Interviewer: The starting design is a 93-residue minibinder against an antiterminator Q family protein from Enterobacter.

Target sequence: MQNQGIAAARDDALIIDCCLAKLKLKRPDEYDLIFDHYVKDVSKRAIGRRLKLSEGMVRIKFLMAEGFVEGCLSMLDIKLEMDDWH

Starting binder: SNSWENMSPEEQEFIIRTAQLFGLVAGALAAQQGVLRYAEEDEGRNDPEVQAYVESQRDQFAKIDRLAELTAQYPNLLDAPEELIEELEAFFA

This is the structural model for those sequences.
Amino acid sequence: MQNQGIAAARDDALIIDCCLAKLKLKRPDEYDLIFDHYVKDVSKRAIGRRLKLSEGMVRIKFLMAEGFVEGCLSMLDIKLEMDDWH
Amino acid sequence: SNSWENMSPEEQEFIIRTAQLFGLVAGALAAQQGVLRYAEEDEGRNDPEVQAYVESQRDQFAKIDRLAELTAQYPNLLDAPEELIEELEAFFA
């Protein structure tokens, strides 16, 4: 384990913050629905009614938002392994 | 190994910006894979609105596939060509 463990954690936070900021800026509806559901505990069905979306399209919106966040986090795991391989 | 600390500030900023862009590509790819699985292999298969959405996104999904293939060629971010970085910035602008 190198001294880079603390630096790698800070790099992760910067990248995660960028990805969330980009999501909020370019896809504010997806950002808001993630926040409403996971932080405010609003059901997906209630979100769909408020946004006037069918169940299928609510699922699409969540798949896009959740997949985006999951994919960004997955990239961080790959980067950490590469940075630490020396 | 300790190469990060030996980089100029300009190289460090390039690495962070490039990692952020590559992260956005990974995010976009994962999102589209989830959507396509739902639309092709799950309840979205029989939902005309979901099918229309996927069709409307076909060109965008193809671009994401191509960008994901390109970014995978550069595990060392300093090797990423400026042409690719400019393309990513335009795509996510």
């Amino acid at each position: 384990m190198q001294n880079q463990g603390i630096a790698a954690a800070r790099d992760d936070a910067l990248i995660i913050d960028c990805c969330l900021a980009k999501l909020k800026l370019k896809r504010p509806d997806e950002y808001d629905l993630i926040f409403d559901h996971y932080v405010k505990d609003v059901s997906k069905r209630a979100i769909g009614r408020r946004l006037k979306l069918s169940e299928g399209m609510v699922r699409i919106k969540f798949l896009m938002a959740e997949g985006f966040v999951e994919g960004c986090l997955s990239m961080l795991d790959i980067k950490l392994e590469m940075d630490d391989w020396h | 190994s300790n190469s990060w600390e030996n980089m100029s500030p300009e190289e460090q900023e390039f690495i962070i910006r490039t990692a952020q862009l590559f992260g956005l590509v990974a995010g976009a790819l994962a999102a589209q894979q989830g959507v396509l699985r739902y639309a092709e292999e799950d309840e979205g298969r029989n939902d005309p609105e979901v099918q229309a959405y996927v069709e409307s996104q076909r060109d965008q999904f193809a671009k994401i596939d191509r960008l994901a293939e390109l970014t995978a060629q550069y595990p060392n971010l300093l090797d990423a060509p400026e042409e690719l970085i400019e393309e990513l910035e335009a795509f996510f602008a």

How does it sit?

Designer: Every structure and outcome here is computed, and none is measured. The binder's first helix lies across the target, with A31, V35 and Y38 against the helix carrying target I60, M64 and F68. Its second helix covers target M57 and I60, and its tail hydrogen-bonds to target K22 and K26.

Interviewer: Binder V35 rests on target I60 and M64. Would V to F at position 35 tighten or loosen the grip?

Designer: Loosen it, by prediction, and no reliable pose emerges. The ring may be too bulky for this hydrophobic spot.

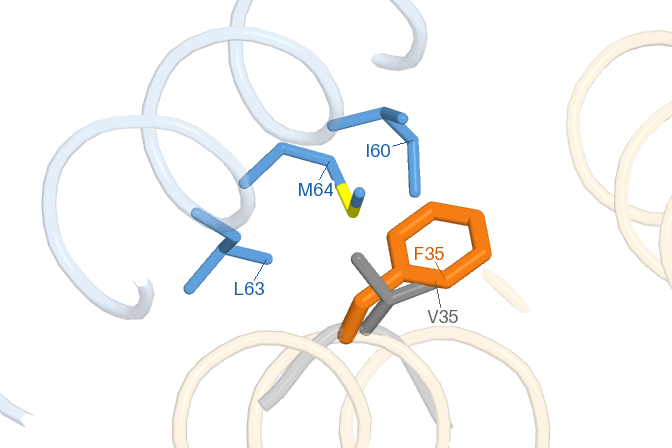
V to F at position 35, overlaid on the earlier pose, with the old side chain gray, the new one orange and target I60, L63 and M64 blue. Each close-up shows one of several predicted models, with close polar atoms joined by dashes; the discussion ignores those that don't recur across predictions.

Interviewer: Binder loop residue D47 grazes target G56. Is binding lower or higher after D to A at position 47?

Designer: Predicted binding is far lower. The mutant cannot be placed confidently, and so slight a contact doesn't explain the loss.

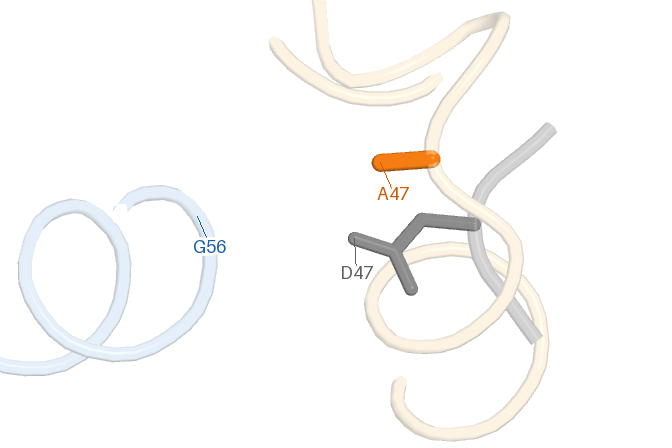
D to A at position 47, beside target G56.

Interviewer: Binder S1 brushes target H86. Judge S to L at position 1: does binding drop?

Designer: No, it is expected to hold steady. Leucine finds no lasting partner, perhaps because the chain end is mobile.

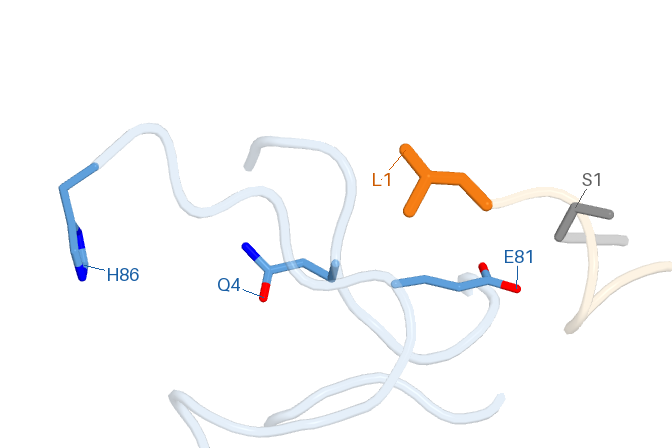
S to L at position 1, with target Q4, E81 and H86.

Interviewer: Take A to Y at position 31, E to M at 43 and E to L at 49. A31 contacts target M64, G67 and F68; E43 salt-bridges target R59; E49 hydrogen-bonds to target S54 and touches M57. Is the complex more or less stable?

Designer: Less stable, as modelled, with no dependable pose. Crowding by tyrosine or the loss of polar partners could be responsible.

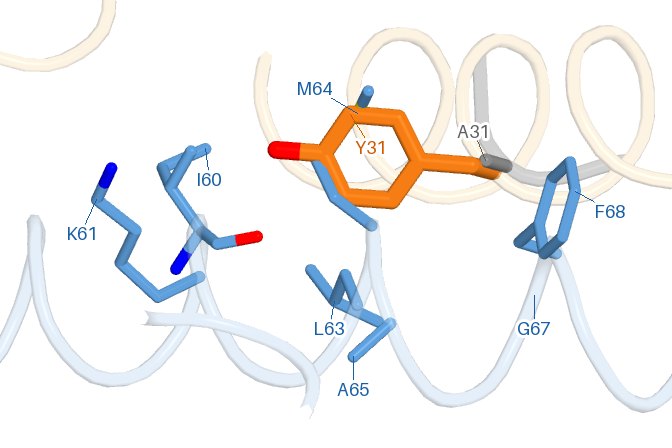
A to Y at position 31, overlaid on the earlier pose near target M64, G67 and F68.

Interviewer: What happens to the grip with Y to K at position 53, L to S at 77 and A to G at 93? Y53 covers target M57 and I60, L77 has no steady partner, and A93's backbone bonds to target K26.

Designer: The predicted grip loosens greatly, leaving the pose uncertain. A charge on that hydrophobic patch is a plausible cause, though it isn't isolated.

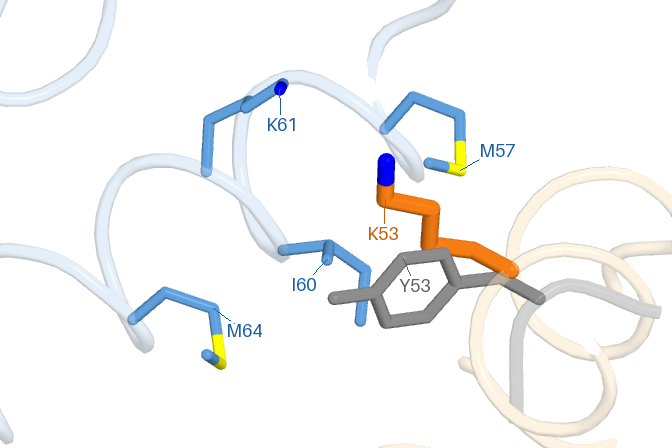
Y to K at position 53, overlaid on the earlier pose near target M57, I60, K61 and M64.

Interviewer: Binder P75 sits in a loop without lasting contact. Is binding lower or higher after P to E at position 75?

Designer: Essentially the same, by prediction. Glutamate only skims target K79 and M82, probably too lightly to matter.

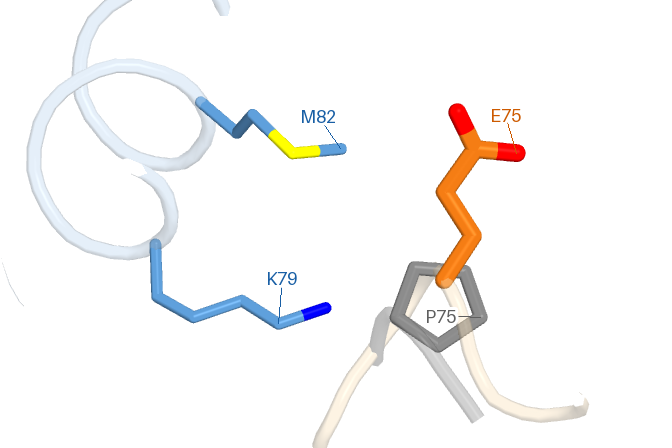
P to E at position 75, with target K79 and M82.

Interviewer: Binder Q20 lies against target I15 and C18. Does binding drop with Q to D at position 20?

Designer: No, predicted binding climbs, and this becomes the parent sequence. The pose shifts and D20 forms a salt bridge with target K22, which may outweigh the contacts lost.

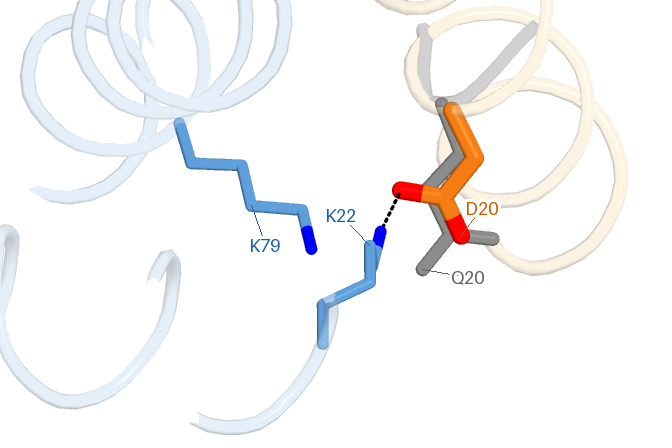
Q to D at position 20 near target K22 and K79, with the old binder overlaid on the new pose.

Interviewer: Binder A31 now rests on target M64. Would A to R at position 31 make the complex more or less stable?

Designer: Less stable, in the model. Arginine contacts target M64, G67 and F68 and pairs with E30, but also approaches the target's positive R27. Repulsion and bulk may cost more than those contacts return.

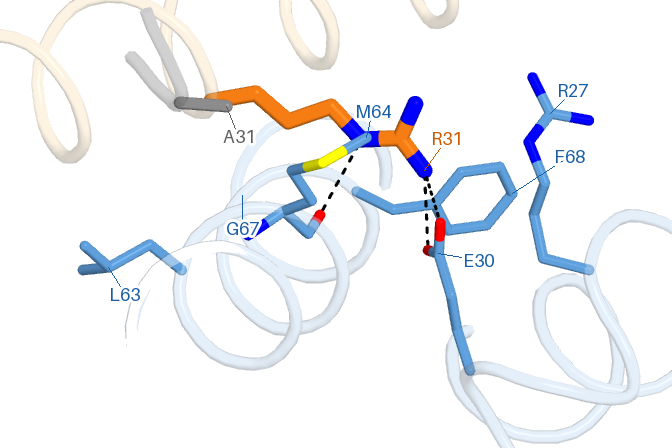
A to R at position 31, with target R27, E30, M64 and F68.

Interviewer: Consider W to F at position 4, D to Q at 20 and G to R at 34. W4 has no steady partner, D20 pairs with target K22, and G34 grazes target L63. Tighter or looser?

Designer: Neither, the prediction suggests. In a shifted pose, F4 brushes target D83, Q20 meets target C18, and R34 lies along target L63 and G67, pairing with E70. One salt bridge may compensate for the other.

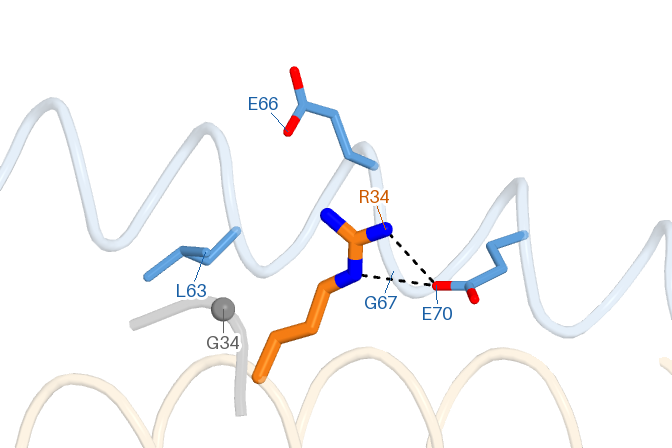
G to R at position 34, with target L63, E66, G67 and E70.

Interviewer: Is binding lower or higher after N to Q at position 2, A to L at 19 and Y to F at 53? N2 lacks lasting contact, A19 skims target M75, and Y53 covers target M57 and I60.

Designer: Higher, as computed, so all three join the parent sequence. The pose shifts: L19 reaches target L76 and K79, F53 adds target M64, and Q2 stays free. Broader hydrophobic contact probably helps, but no single swap can take the credit.

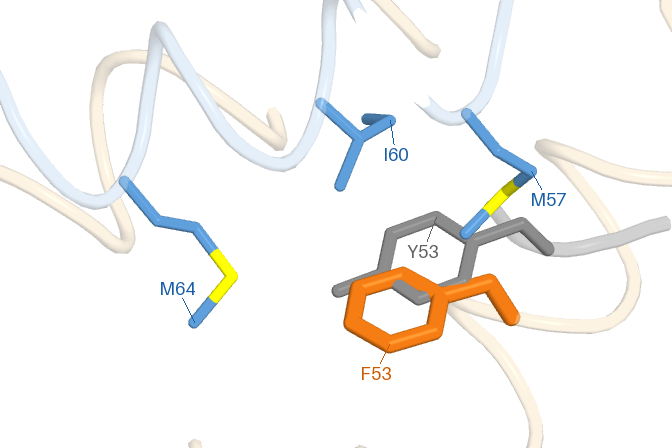
Y to F at position 53, with target M57, I60 and M64.

Interviewer: Judge F to I at position 22, A to F at 31 and Y to I at 38. F22 touches target M75, A31 target M64, and Y38 target R59, I60 and L63. Does binding drop?

Designer: Yes, predicted binding drops sharply. I22 loses contact, F31 meets target L63 and M64, and I38 meets target G56, R59 and I60. The binder shifts, perhaps pushed by the ring at 31, and loses its D20 salt bridge and L19 packing.

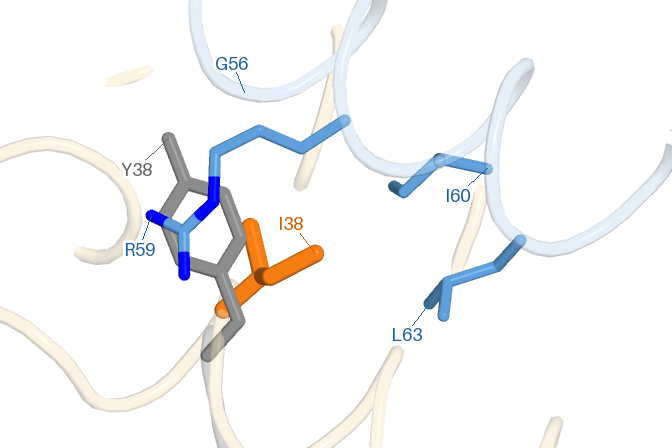
Y to I at position 38 near target G56, R59, I60 and L63, with the old binder overlaid on the new pose.

Interviewer: How stable is the complex with A to V at position 31, E to Q at 43 and F to L at 53? A31 touches target M64, E43 now lacks a steady partner, and F53 spans target M57, I60 and M64.

Designer: Far less stable, by prediction, with no trustworthy pose. Branched valine may crowd the interface while leucine covers less than the ring.

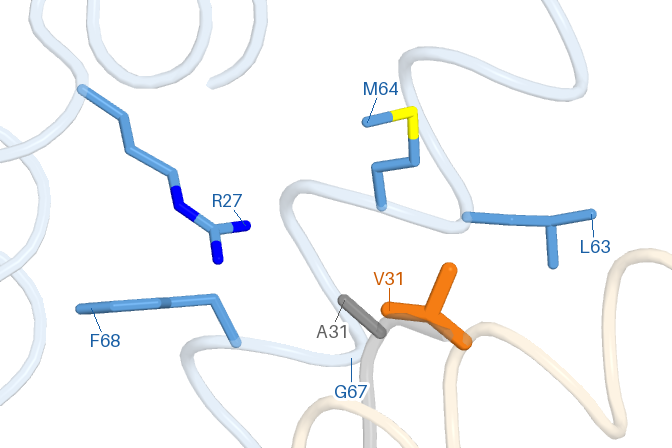
A to V at position 31, with target M64, G67 and F68.

Interviewer: Would F to I at position 22, F to Y at 53 and L to F at 77 tighten or loosen the grip? F22 touches target M75, F53 that same patch, and L77 now target K79.

Designer: Neither, as modelled. The pose shifts, I22 and F77 make no lasting contact, and Y53 loses target M64. Those contacts appear dispensable here.

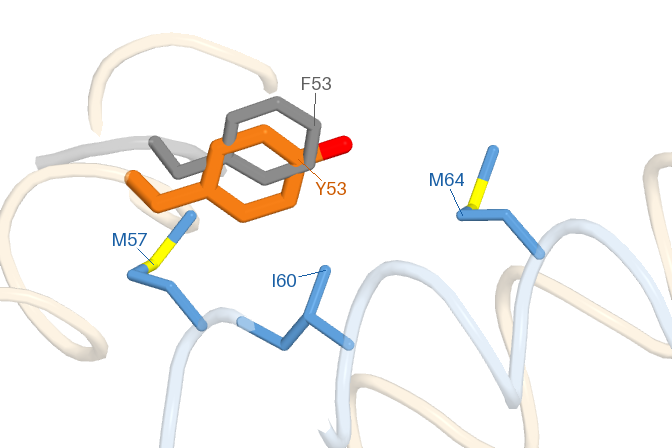
F to Y at position 53, with target M57, I60 and M64.

Interviewer: Binder A26 sits against target G71 and M75. Is binding lower or higher after A to L at position 26?

Designer: Predicted binding is essentially unchanged. Leucine only brushes target G71 and S74, and the binder seems to accommodate it by shifting.

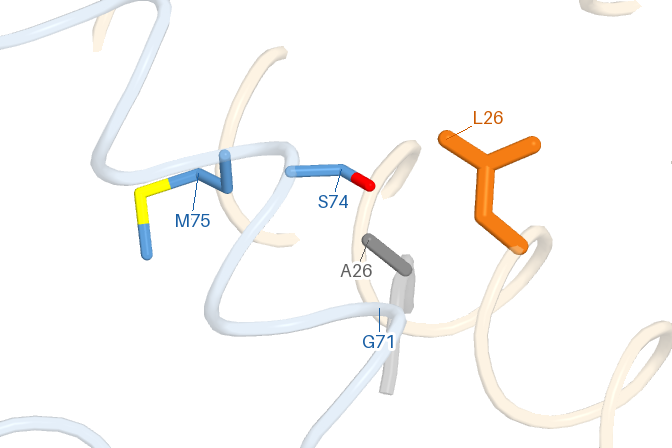
A to L at position 26, with target G71, S74 and M75.

Interviewer: Judge A to T at position 30, D to P at 47 and F to Y at 92. A30 meets target G67, D47 grazes target G56, and F92's backbone bonds to target K26. Does binding drop?

Designer: No, it holds steady in the model. T30 adds target E70 and G71, and the other two keep their contacts. Since proline is tolerated at 47 in this mutant while alanine alone is not, loop shape may matter more than charge.

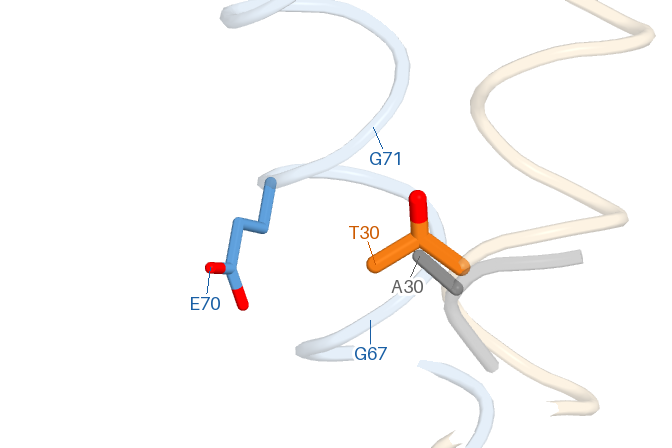
A to T at position 30, with target G67, E70 and G71.

Interviewer: Take L to E at position 19, F to L at 22 and Y to F at 38. L19 contacts target L76 and K79, F22 target M75, and Y38 target R59, I60 and L63. More or less stable?

Designer: About equally stable, as computed. E19 merely skims target K22, L22 keeps target M75, and F38 keeps its partners and adds target G56. Neither leucine at 19 nor the hydroxyl at 38 looks essential.

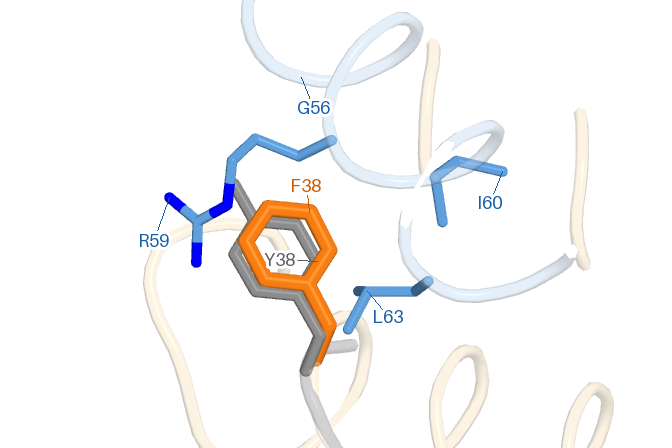
Y to F at position 38, with target G56, R59, I60 and L63.

Interviewer: Binder G23 hardly reaches target C72 and M75. Would G to T at position 23 tighten or loosen the grip?

Designer: Tighten it greatly, by prediction, and the swap enters the parent sequence. T23 nestles against target K22, C72 and L76, probably filling space that glycine leaves empty. Binder I15 also gains target W85, while binder F22 loses target M75.

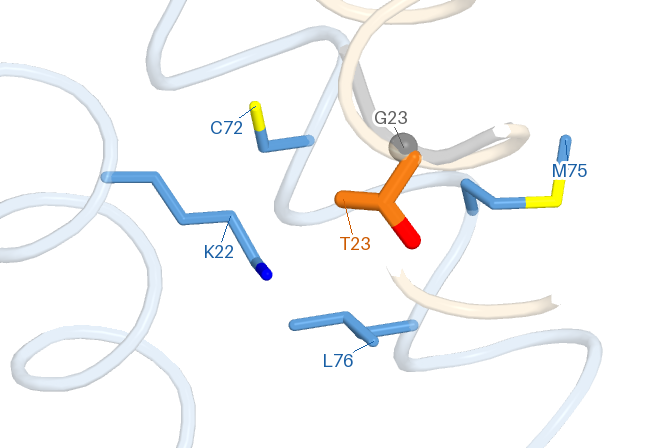
G to T at position 23, with target K22, C72, M75 and L76.

Interviewer: Is binding lower or higher after E to A at position 5, V to I at 35 and D to S at 65? Only V35 has steady partners, target I60 and M64.

Designer: Lower, as modelled. I35 keeps both, but binder F53 loses target M64. The extra bulk may interfere, though the other swaps could contribute.

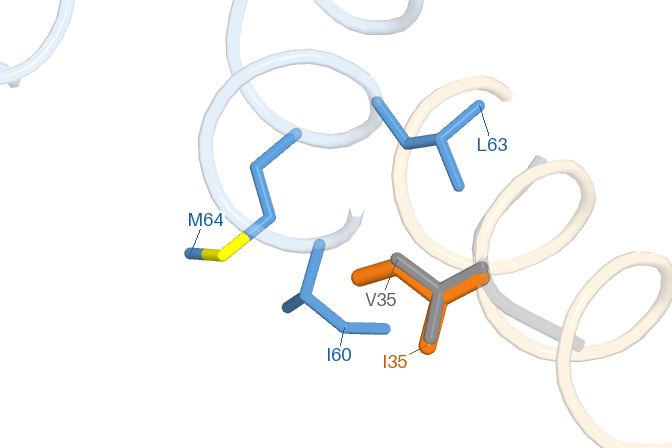
V to I at position 35, with target I60, L63 and M64.

Interviewer: Binder Y74 makes no lasting contact. Does binding drop with Y to F at position 74?

Designer: No, it is predicted to hold. F74 just brushes target K79, so the hydroxyl probably matters little.

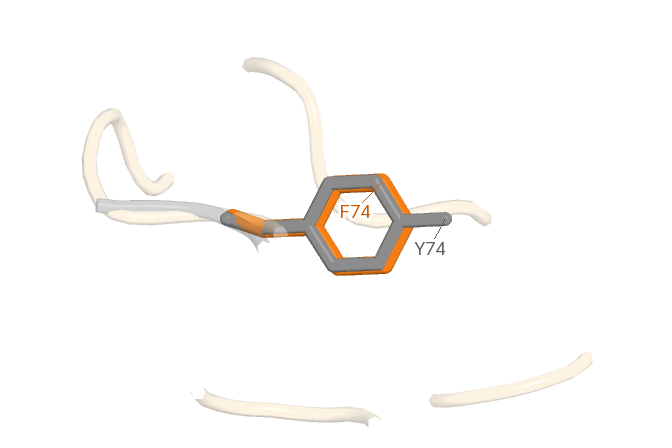
Y to F at position 74, with no target residue close enough to draw.

Interviewer: Which design comes out best overall?

Designer: The one carrying N to Q at position 2, A to L at 19, Q to D at 20, G to T at 23 and Y to F at 53. It is predicted to bind far better than the start, with a confidently modelled interface.

Its sequence: SQSWENMSPEEQEFIIRTLDLFTLVAGALAAQQGVLRYAEEDEGRNDPEVQAFVESQRDQFAKIDRLAELTAQYPNLLDAPEELIEELEAFFA

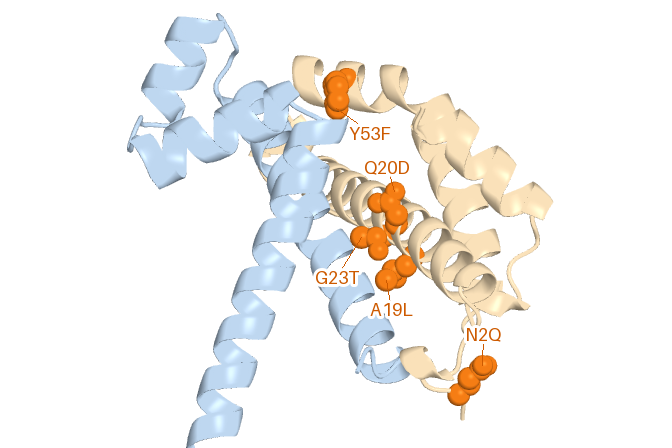
The whole final complex, with the target pale blue, the binder pale orange and side chains that differ from the start as orange spheres.

Interviewer: What does this target want from a binder?

Designer: The predictions favor threonine at binder position 23, against target C72 and L76, and aspartate at 20, paired with target K22. Along the target's hydrophobic stretch from M57 to F68, they favor alanine at 31, valine at 35 and aromatic rings at 38 and 53, where either phenylalanine or tyrosine serves. Binder positions 19, 22, 26 and 30 look more forgiving. The predictions argue against larger side chains at 31 or 35 and against alanine at 47. Losing the ring at 53 also looks risky, although that evidence comes only from combined swaps.